The target is the Bacillus bis(5'-nucleosyl)-tetraphosphatase (symmetrical): MLYKEIYSFSPTGKIENDIKDFLLKYNQKPTYKHSIRVANEARKIAKMFYEDEEKAAIAGYLHDISAIFPNEVRIVVAEEFGIEILEEERKFPMIIHQKLSRVIAKEIFKVHDEETLNAICCHTTLRKHATKMDLVLFVADKIEWDQNGTPPYLVEVKKGLEKSLEHAAFAYISYLWDRKDTLKVLHPWLEDAYWQLKEIVE

The starting antibody Fv, numbered sequentially along each chain: VH: QVQLVQSGAEVKKPGASVKVSCKASGYSFAGYVLHWVRQAPGQGLEWMGYILPMVDYTKYNEKFKGKATMTSDTSASTAYMELSSLRSDDTAVYYCARLLPTSEDDTAYWGQGTTVTVSS VL: DIVMTQSPSTLSASVGDRVTITCKASQSISDFLAWYQQKPGKAPKLLISDASKLVSGVPSRFSGSGSGTEFTLTISSLQPDDFATYFCQQEYSDTFTFGQGTKLEIK

Folding the sequences together gives this model.
């Protein structure tokens, strides 16, 4: 395997230290800090909606763990993991990091909880029939985004959280949908999520 | 016990090329990004780029694209940096470095530097 | 690129002095800043990571502070071993950059 060296990593079980050590080896300090912020936000949102706080935190810690792979190599790595790659993901390889992060969370960090793994696997695009955990992580990640400054959609997402997880997720997806002509690709999972959330919320 | 040991000083004429080596020990070479940094005489530190040996990926400072070529041999735990079409202003000390601290290793590691002198 | 600007370029001081070196980033870099010391003919030595975390084995007279765009390195009581050149470095972006350096000289 091209990337077999990641299997030499032995997690200690102290997840904040483990993700720090894993990400910093590959020059990913901003991703480490982002993952901490998302885990904390996911725990808070999970508490708010009576979801499992520790599962949400683990999902947040690990959602971007595949950042160790530069965009330029993500398709090759995904093929070696046997991951199904959509045409949209070939056009914009950044998106496949959600599928790669699921694999690393399972195989390196020994996460076996499918609810947690599934949330990681769709944290960028969401999906149709999203679980509450999927929504918790999705919303947390958009609130604690990995860019400078305040997310332009933050007010509407937080306003949506006063109503439900679905309203919060839809506030973000609607923001993107209104600007979909500017997206590099329209991922089919995101499109499916948009239409389903629209039916639920409206 | 982490060590980065670089090849010896080089004197070259303009137009030639040079290949600097950096042999790593005391850690899993493939599992860490390795940086290259140059320092011209009397000048500051200038980041040149890095290599990620695990996937043979390189990121270059735009200034050095076409000038520098970074490679590695994971079986030998050795990184290489080749400079082509040398000019007198390529005279500098070239360092390899493992820059980011971890929870178990709170410092950075630098090679001893390789002096490359370009003169006619 | 994120430009790192140090001041002063040269600083003259005496043993026992308190000295401060500043580093300004062209954009916010949070606390992703390192301070290095370099003596002539030697590789740089990391003093401080994450703007303020003192590296093991570095004397406690060294301290760092700041976040966002403005950072300082302070030496509380200058010792003979501290006459060197000091560099800041941002670790925020994937394309690292160093400040131009501050040479600390004997007055």
């Amino acid at each position: 395997m091209l990337y077999k060296e990641i299997y030499s990593f032995s997690p200690t079980g102290k997840i904040e230290n483990d993700i720090k050590d894993f990400l910093l080896k590959y020059n990913q300090k901003p991703t480490y800090k982002h993952s901490i912020r998302v885990a904390n936000e996911a725990r808070k949102i999970a508490k708010m909606f009576y979801e499992d706080e520790e599962k949400a935190a683990i999902a947040g810690y690990l959602h971007d763990i595949s950042a160790i792979f530069p965009n330029e190599v993500r398709i090759v790595v995904a093929e070696e993991f046997g991951i199904e790659i959509l045409e949209e993901e070939r056009k914009f390889p950044m998106i496949i990091h959600q599928k790669l992060s699921r694999v690393i969370a399972k195989e390196i960090f020994k996460v076996h909880d499918e609810e947690t793994l599934n949330a990681i696997c769709c944290h960028t695009t969401l999906r149709k029939h999203a679980t509450k955990m999927d929504l918790v992580l999705f919303v947390a990640d958009k609130i604690e985004w990995d860019q400078n400054g305040t997310p332009p959609y933050l007010v509407e997402v937080k306003k949506g959280l006063e109503k439900s997880l679905e309203h919060a997720a839809f506030a973000y997806i609607s923001y993107l949908w209104d600007r979909k002509d500017t997206l590099k690709v329209l991922h089919p999972w995101l499109e499916d999520a948009y239409w389903q959330l629209k039916e639920i919320v409206e | 016990q982490v060590q980065l040991v670089q090849s010896g000083a080089e004197v070259k004429k303009p137009g030639a090329s040079v290949k600097v080596s950096c042999k790593a020990s005391g850690y899993s070479f493939a599992g860490y990004v390795l940086h290259w940094v140059r320092q011209a005489p009397g000048q500051g530190l200038e980041w040149m780029g890095y290599i990620l040996p695990m996937v043979d990926y390189t990121k270059y400072n735009e200034k050095f694209k076409g000038k520098a070529t970074m490679t590695s041999d994971t079986s030998a735990s050795t990184a290489y940096m080749e400079l082509s079409s040398l000019r007198s202003d390529d005279t500098a000390v070239y360092y390899c470095a493992r820059l980011l601290p971890t929870s178990e290793d709170d410092t950075a590691y630098w090679g001893q530097g390789t002096t490359v002198t370009v003169s006619s | 690129d994120i430009v790192m600007t140090q001041s002063p370029s040269t600083l003259s001081a005496s043993v026992g002095d308190r000295v401060t070196i500043t580093c300004k980033a062209s954009q916010s870099i949070s606390d992703f800043l390192a301070w290095y010391q370099q003596k002539p003919g030697k590789a740089p030595k990391l003093l401080i990571s994450d703007a303020s975390k003192l590296v093991s084995g570095v004397p406690s007279r060294f301290s760092g502070s700041g976040s966002g765009t403005e950072f300082t390195l302070t030496i509380s009581s200058l010792q003979p071993d501290d006459f060197a050149t000091y560099f800041c470095q941002q670790e925020y972006s994937d394309t690292f950059t160093f400040g131009q350096g501050t040479k600390l000289e004997i007055k």

Every complex here is modelled, and every binding outcome is a prediction rather than a measurement.

The first mutant, heavy-chain L100→Q + light-chain D94→E, is predicted to strengthen binding. Q100 keeps the leucine's contact with target N27 and also reaches target L24. D94 only grazes target N27, whereas the longer E94 hydrogen-bonds to target Q28. Polar side chains with enough reach seem to suit this amide-bearing loop, and both mutations enter the running best.

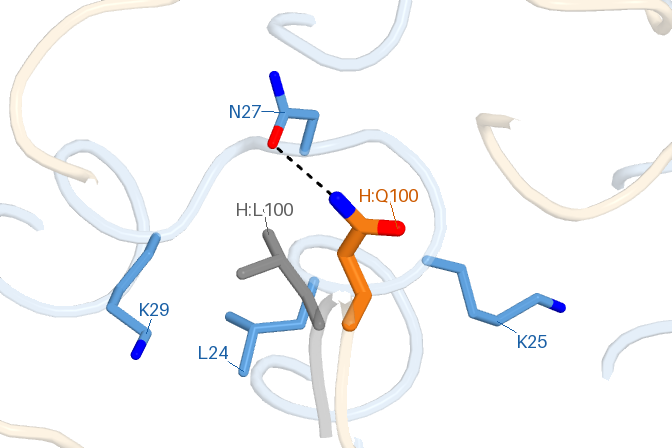
Heavy-chain L100→Q beside target L24, K25, N27 and K29, with the old side chain gray, the new one orange and target residues blue. Only one of the repeated predictions is pictured each time, with dashes for its possible hydrogen bonds; the discussion ignores those that don't recur across predictions.

Heavy-chain V33→L + V55→M scores below the running best. L33 still touches target N27 but loses the valine's contact with target Y26 and its backbone hydrogen bond to target K25. M55 trades target V73 for Y3 and P70. Heavy-chain S103 also loses its backbone bond to target D21, suggesting that the longer side chains nudge the loops out of register.

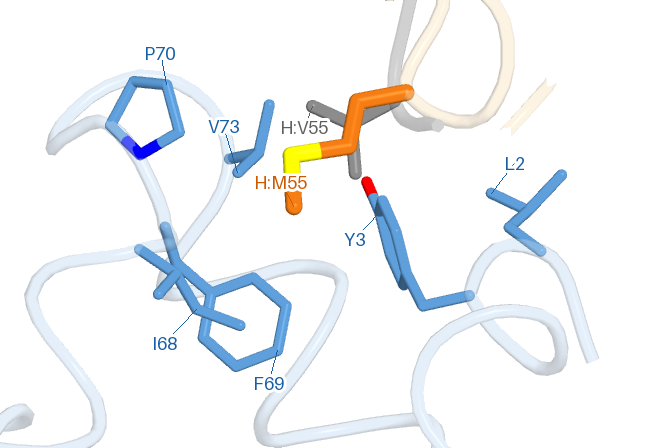
Heavy-chain V55→M among target Y3, F69, P70 and V73.

With light-chain D31→N + F96→Y, predicted affinity is lower. Y96 keeps the ring against target N27 and adds a hydrogen bond to it, while position 31 only brushes target K33 in either model. These contacts do not explain the drop, although removing a negative charge near a lysine may contribute.

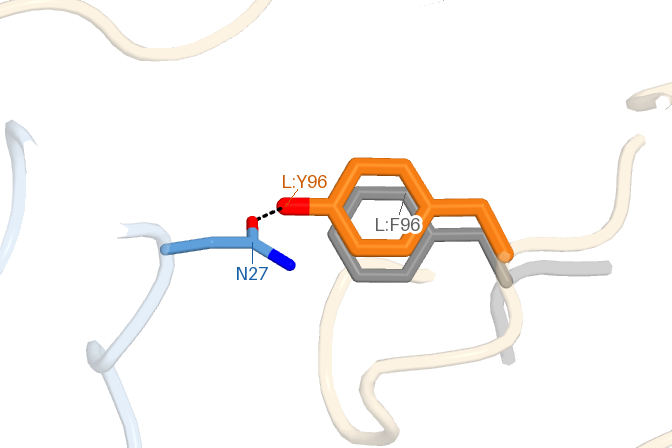
Light-chain F96→Y next to target N27.

Heavy-chain S28→L + M54→V is predicted to impair binding severely. In the running best, S28 hydrogen-bonds to target E5, and M54 nestles among target Y3, E5, I6, Y26 and F69. The mutant cannot be placed reliably, so its contacts are unknown. Leucine lacks the serine's hydroxyl, and valine may be too short for that largely nonpolar patch.

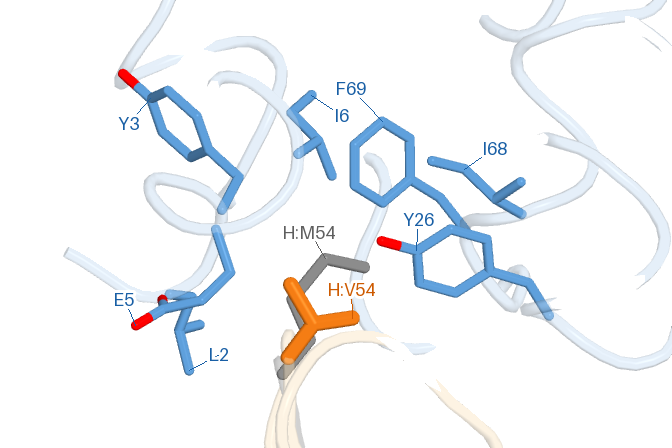
Heavy-chain M54→V with target Y3, E5, I6, Y26 and F69.

Heavy-chain V55→Q + light-chain F96→H scores far below the running best. V55 normally rests on target F69 and V73, and F96 on target N27, but no trustworthy complex emerges for the mutant. Making these hydrophobic side chains polar plausibly costs packing, though either mutation could be responsible.

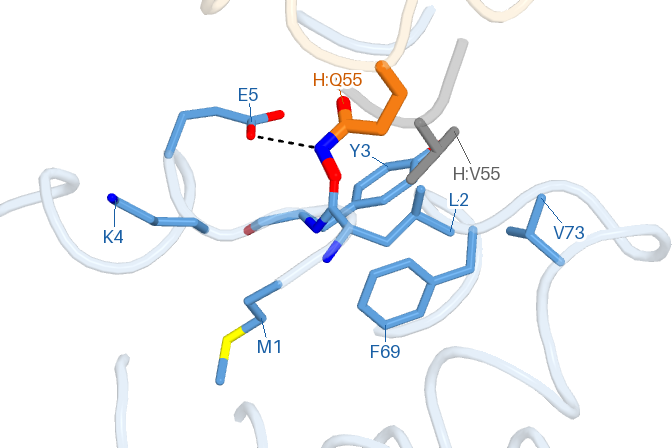
Heavy-chain V55→Q near target L2, Y3, F69 and V73.

Heavy-chain V55→F + light-chain Y92→L leaves predicted affinity about unchanged, and is not carried forward. F55 retains target F69 and V73 and spreads onto L2, Y3 and P70. Meanwhile, L92 loses the tyrosine's hydrogen bond to target N148, and heavy-chain M54 parts from target F69. Gains and losses may simply cancel.

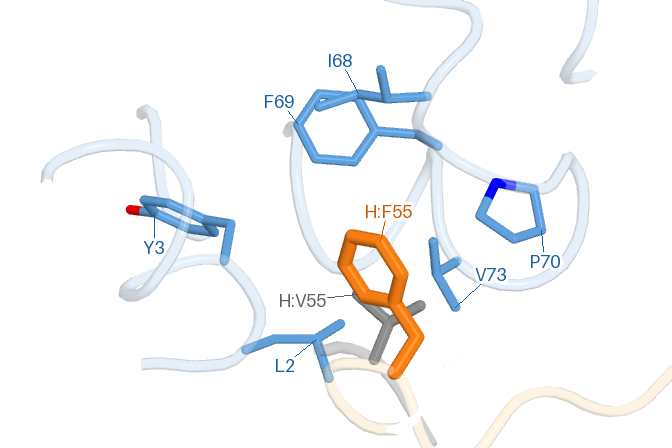
Heavy-chain V55→F amid target L2, Y3, F69, P70 and V73.

Light-chain F32→D + E91→D is predicted to improve binding. F32 lies against target K29, P30 and K33, whereas D32 forms salt bridges with both lysines. D91 preserves the glutamate's salt bridge to target K29 and now packs against it too, while heavy-chain Y50 gains contact with target N27. Short acids appear to match this positive stretch of helix, and the pair joins the running best.

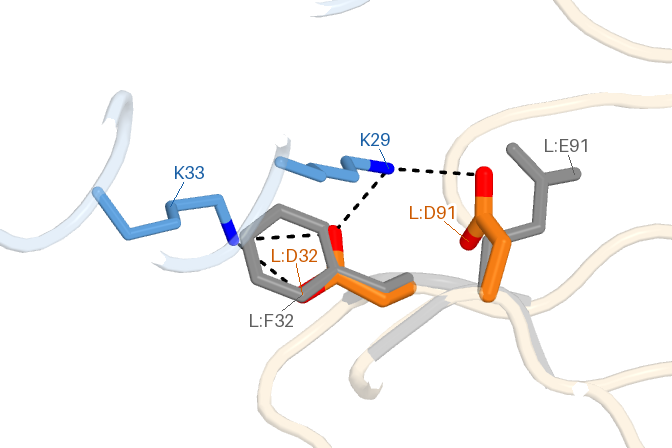
Light-chain F32→D + E91→D with target K29 and K33, the old binder overlaid on the new pose.

Heavy-chain H35→R + Y50→N is far inferior by the score. Beforehand, H35 sits at the fringe of target N27 and Y50 leans on it, but the mutant's placement is too uncertain to interpret. A long, charged arginine may not fit here, or asparagine may be a poor substitute for the tyrosine ring.

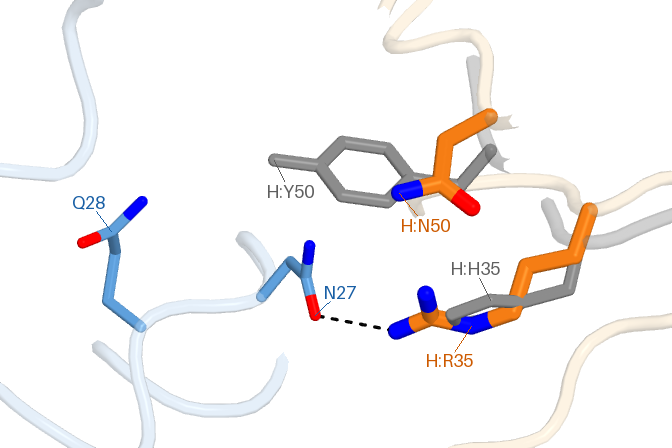
Heavy-chain H35→R + Y50→N near target N27 and Q28.

Heavy-chain Q100→Y + light-chain S30→N is predicted to weaken binding. In the running best, Q100 touches target L24 and hydrogen-bonds to target N27. Tyrosine keeps only the L24 contact, and N30 loses the serine's faint contact with target K33. The missing hydrogen bond is a plausible cause.

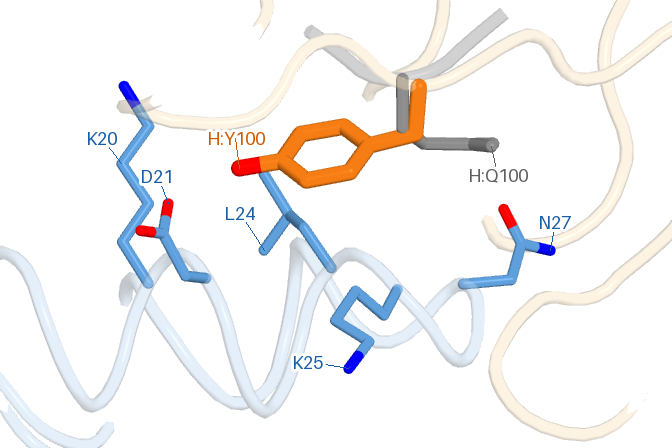
Heavy-chain Q100→Y beside target D21, L24, K25 and N27.

With heavy-chain A30→W + G31→E, predicted affinity is much lower. A30 ordinarily touches target E5, and G31 skims target E5, K25 and Y26. The mutant yields no dependable complex. Tryptophan may be too bulky, or position 31 may have no room for a side chain, especially an acid near target E5.

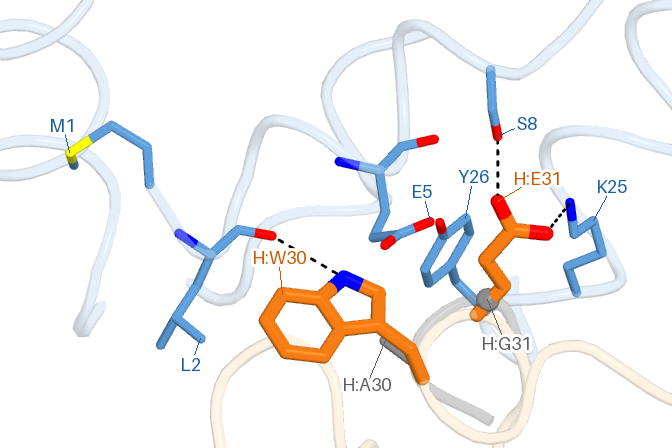
Heavy-chain A30→W + G31→E near target E5, K25 and Y26.

Light-chain D91→E + F96→T scores below the running best. Restoring E91 keeps the salt bridge with target K29 but gives up the close packing, and the small T96 has no lasting contact where phenylalanine meets target N27. The fit appears looser at both sites.

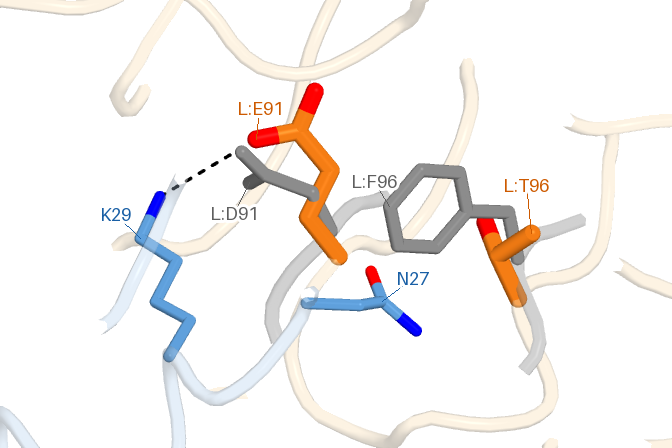
Light-chain D91→E + F96→T with target N27 and K29.

Heavy-chain A30→E + L52→H is superior by the score. E30 stays against target E5, and its backbone now hydrogen-bonds to target Y26, as does that of heavy-chain G31. H52 keeps the leucine's packing on target Y26 and P70 and adds a hydrogen bond to the backbone of target I68. Adding polar bonds while retaining this packing probably explains the gain, and both mutations pass into the running best.

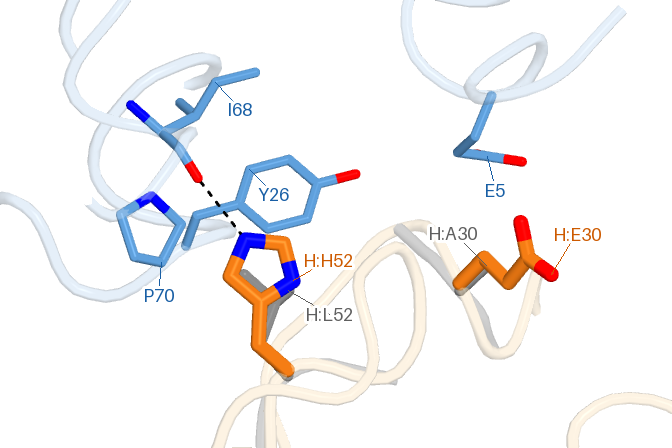
Heavy-chain A30→E + L52→H among target E5, Y26, I68 and P70.

Heavy-chain Y32→W + light-chain D91→N scores about level with the running best and is not kept. W32 lies on target K25 as the tyrosine does, while N91 loses the salt bridge to target K29. That bridge may be dispensable, or new contacts from heavy-chain V33, T102 and S103 may compensate.

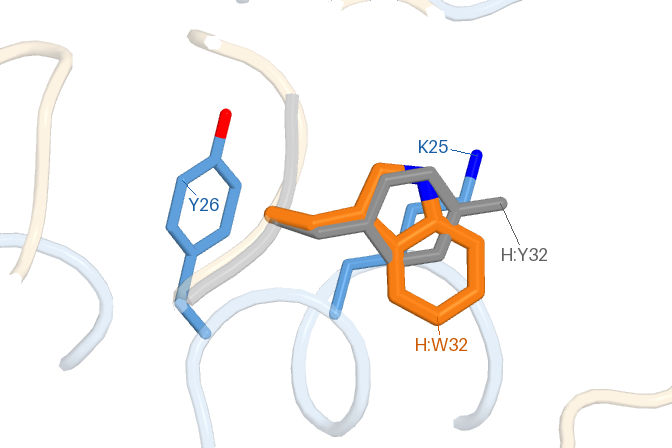
Heavy-chain Y32→W beside target K25 and Y26.

Light-chain D91→F + S93→F is predicted to impair binding. F91 touches target K29 without pairing with its charge, and F93 finds no steady partner where serine grazes target P30. Light-chain E94 also loses its hydrogen bond to target Q28. Since the N91 mutant holds level without the charge, added bulk seems the likelier problem.

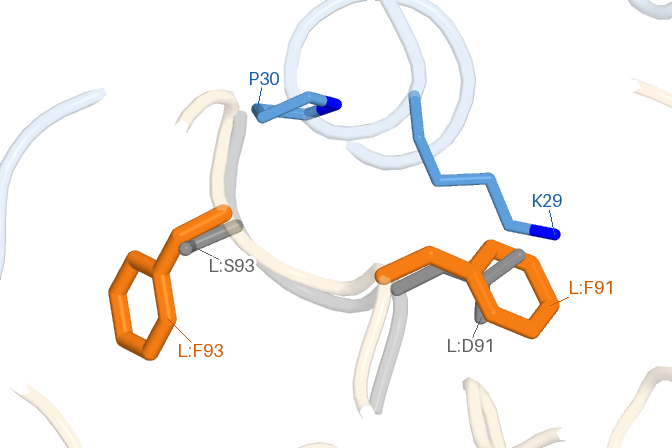
Light-chain D91→F + S93→F near target K29 and P30.

Heavy-chain E30→R + H52→W is predicted to weaken binding greatly. R30 reaches the backbone of target L2, but heavy-chain positions 30 and 31 lose their backbone bonds to target Y26. W52 spreads over target Y26, I68, F69 and P70 without the histidine's hydrogen bond. Heavy-chain V55 and Y57 lose contacts too, suggesting that the large residues displace their neighbours.

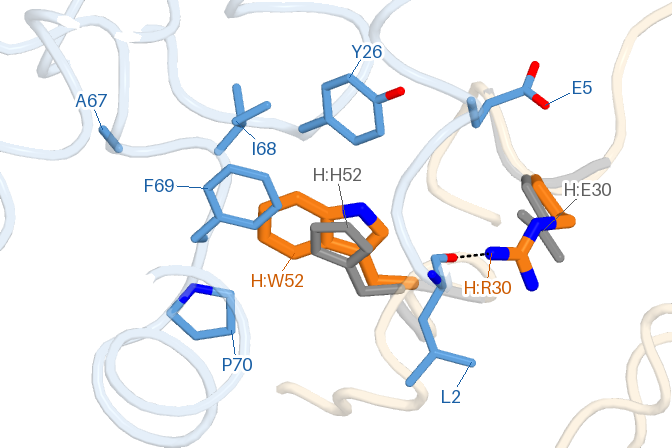
Heavy-chain E30→R + H52→W with target L2, E5, Y26, I68, F69 and P70.

The best design overall carries heavy-chain A30→E + L52→H + L100→Q and light-chain F32→D + E91→D + D94→E, and scores far above the start.

Its sequence: VH: QVQLVQSGAEVKKPGASVKVSCKASGYSFEGYVLHWVRQAPGQGLEWMGYIHPMVDYTKYNEKFKGKATMTSDTSASTAYMELSSLRSDDTAVYYCARLQPTSEDDTAYWGQGTTVTVSS VL: DIVMTQSPSTLSASVGDRVTITCKASQSISDDLAWYQQKPGKAPKLLISDASKLVSGVPSRFSGSGSGTEFTLTISSLQPDDFATYFCQQDYSETFTFGQGTKLEIK

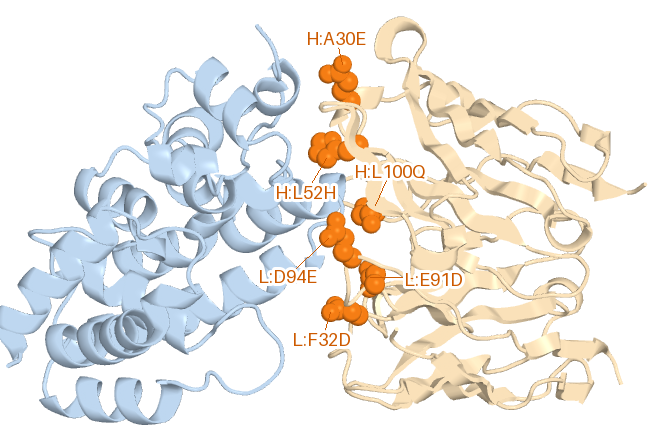
The whole final complex, with the target pale blue, the binder pale orange and side chains that differ from the start as orange spheres.

Against this target, the predictions favor light-chain acids facing the lysines: D31, D32, D50 and D91 around target K20, K29 and K33, although the charge at 91 may be optional. Around target N27 and Q28, they favor the hydrogen-bonding side chains of heavy-chain Q100 and light-chain E94, supported by the rings of heavy-chain Y50 and light-chain F96. The patch formed by target Y3, I6, Y26 and F69 suits hydrophobic heavy-chain M54 and V55, with heavy-chain H52 bonding to the target backbone alongside. Heavy-chain positions 30, 31 and 33 contribute backbone hydrogen bonds to target K25 and Y26.

The predictions disfavor mutants that crowd those backbone contacts, shorten heavy-chain M54, replace light-chain F96 or put large rings at light-chain 91 and 93. Because the mutations come in pairs, each single-position preference remains an inference.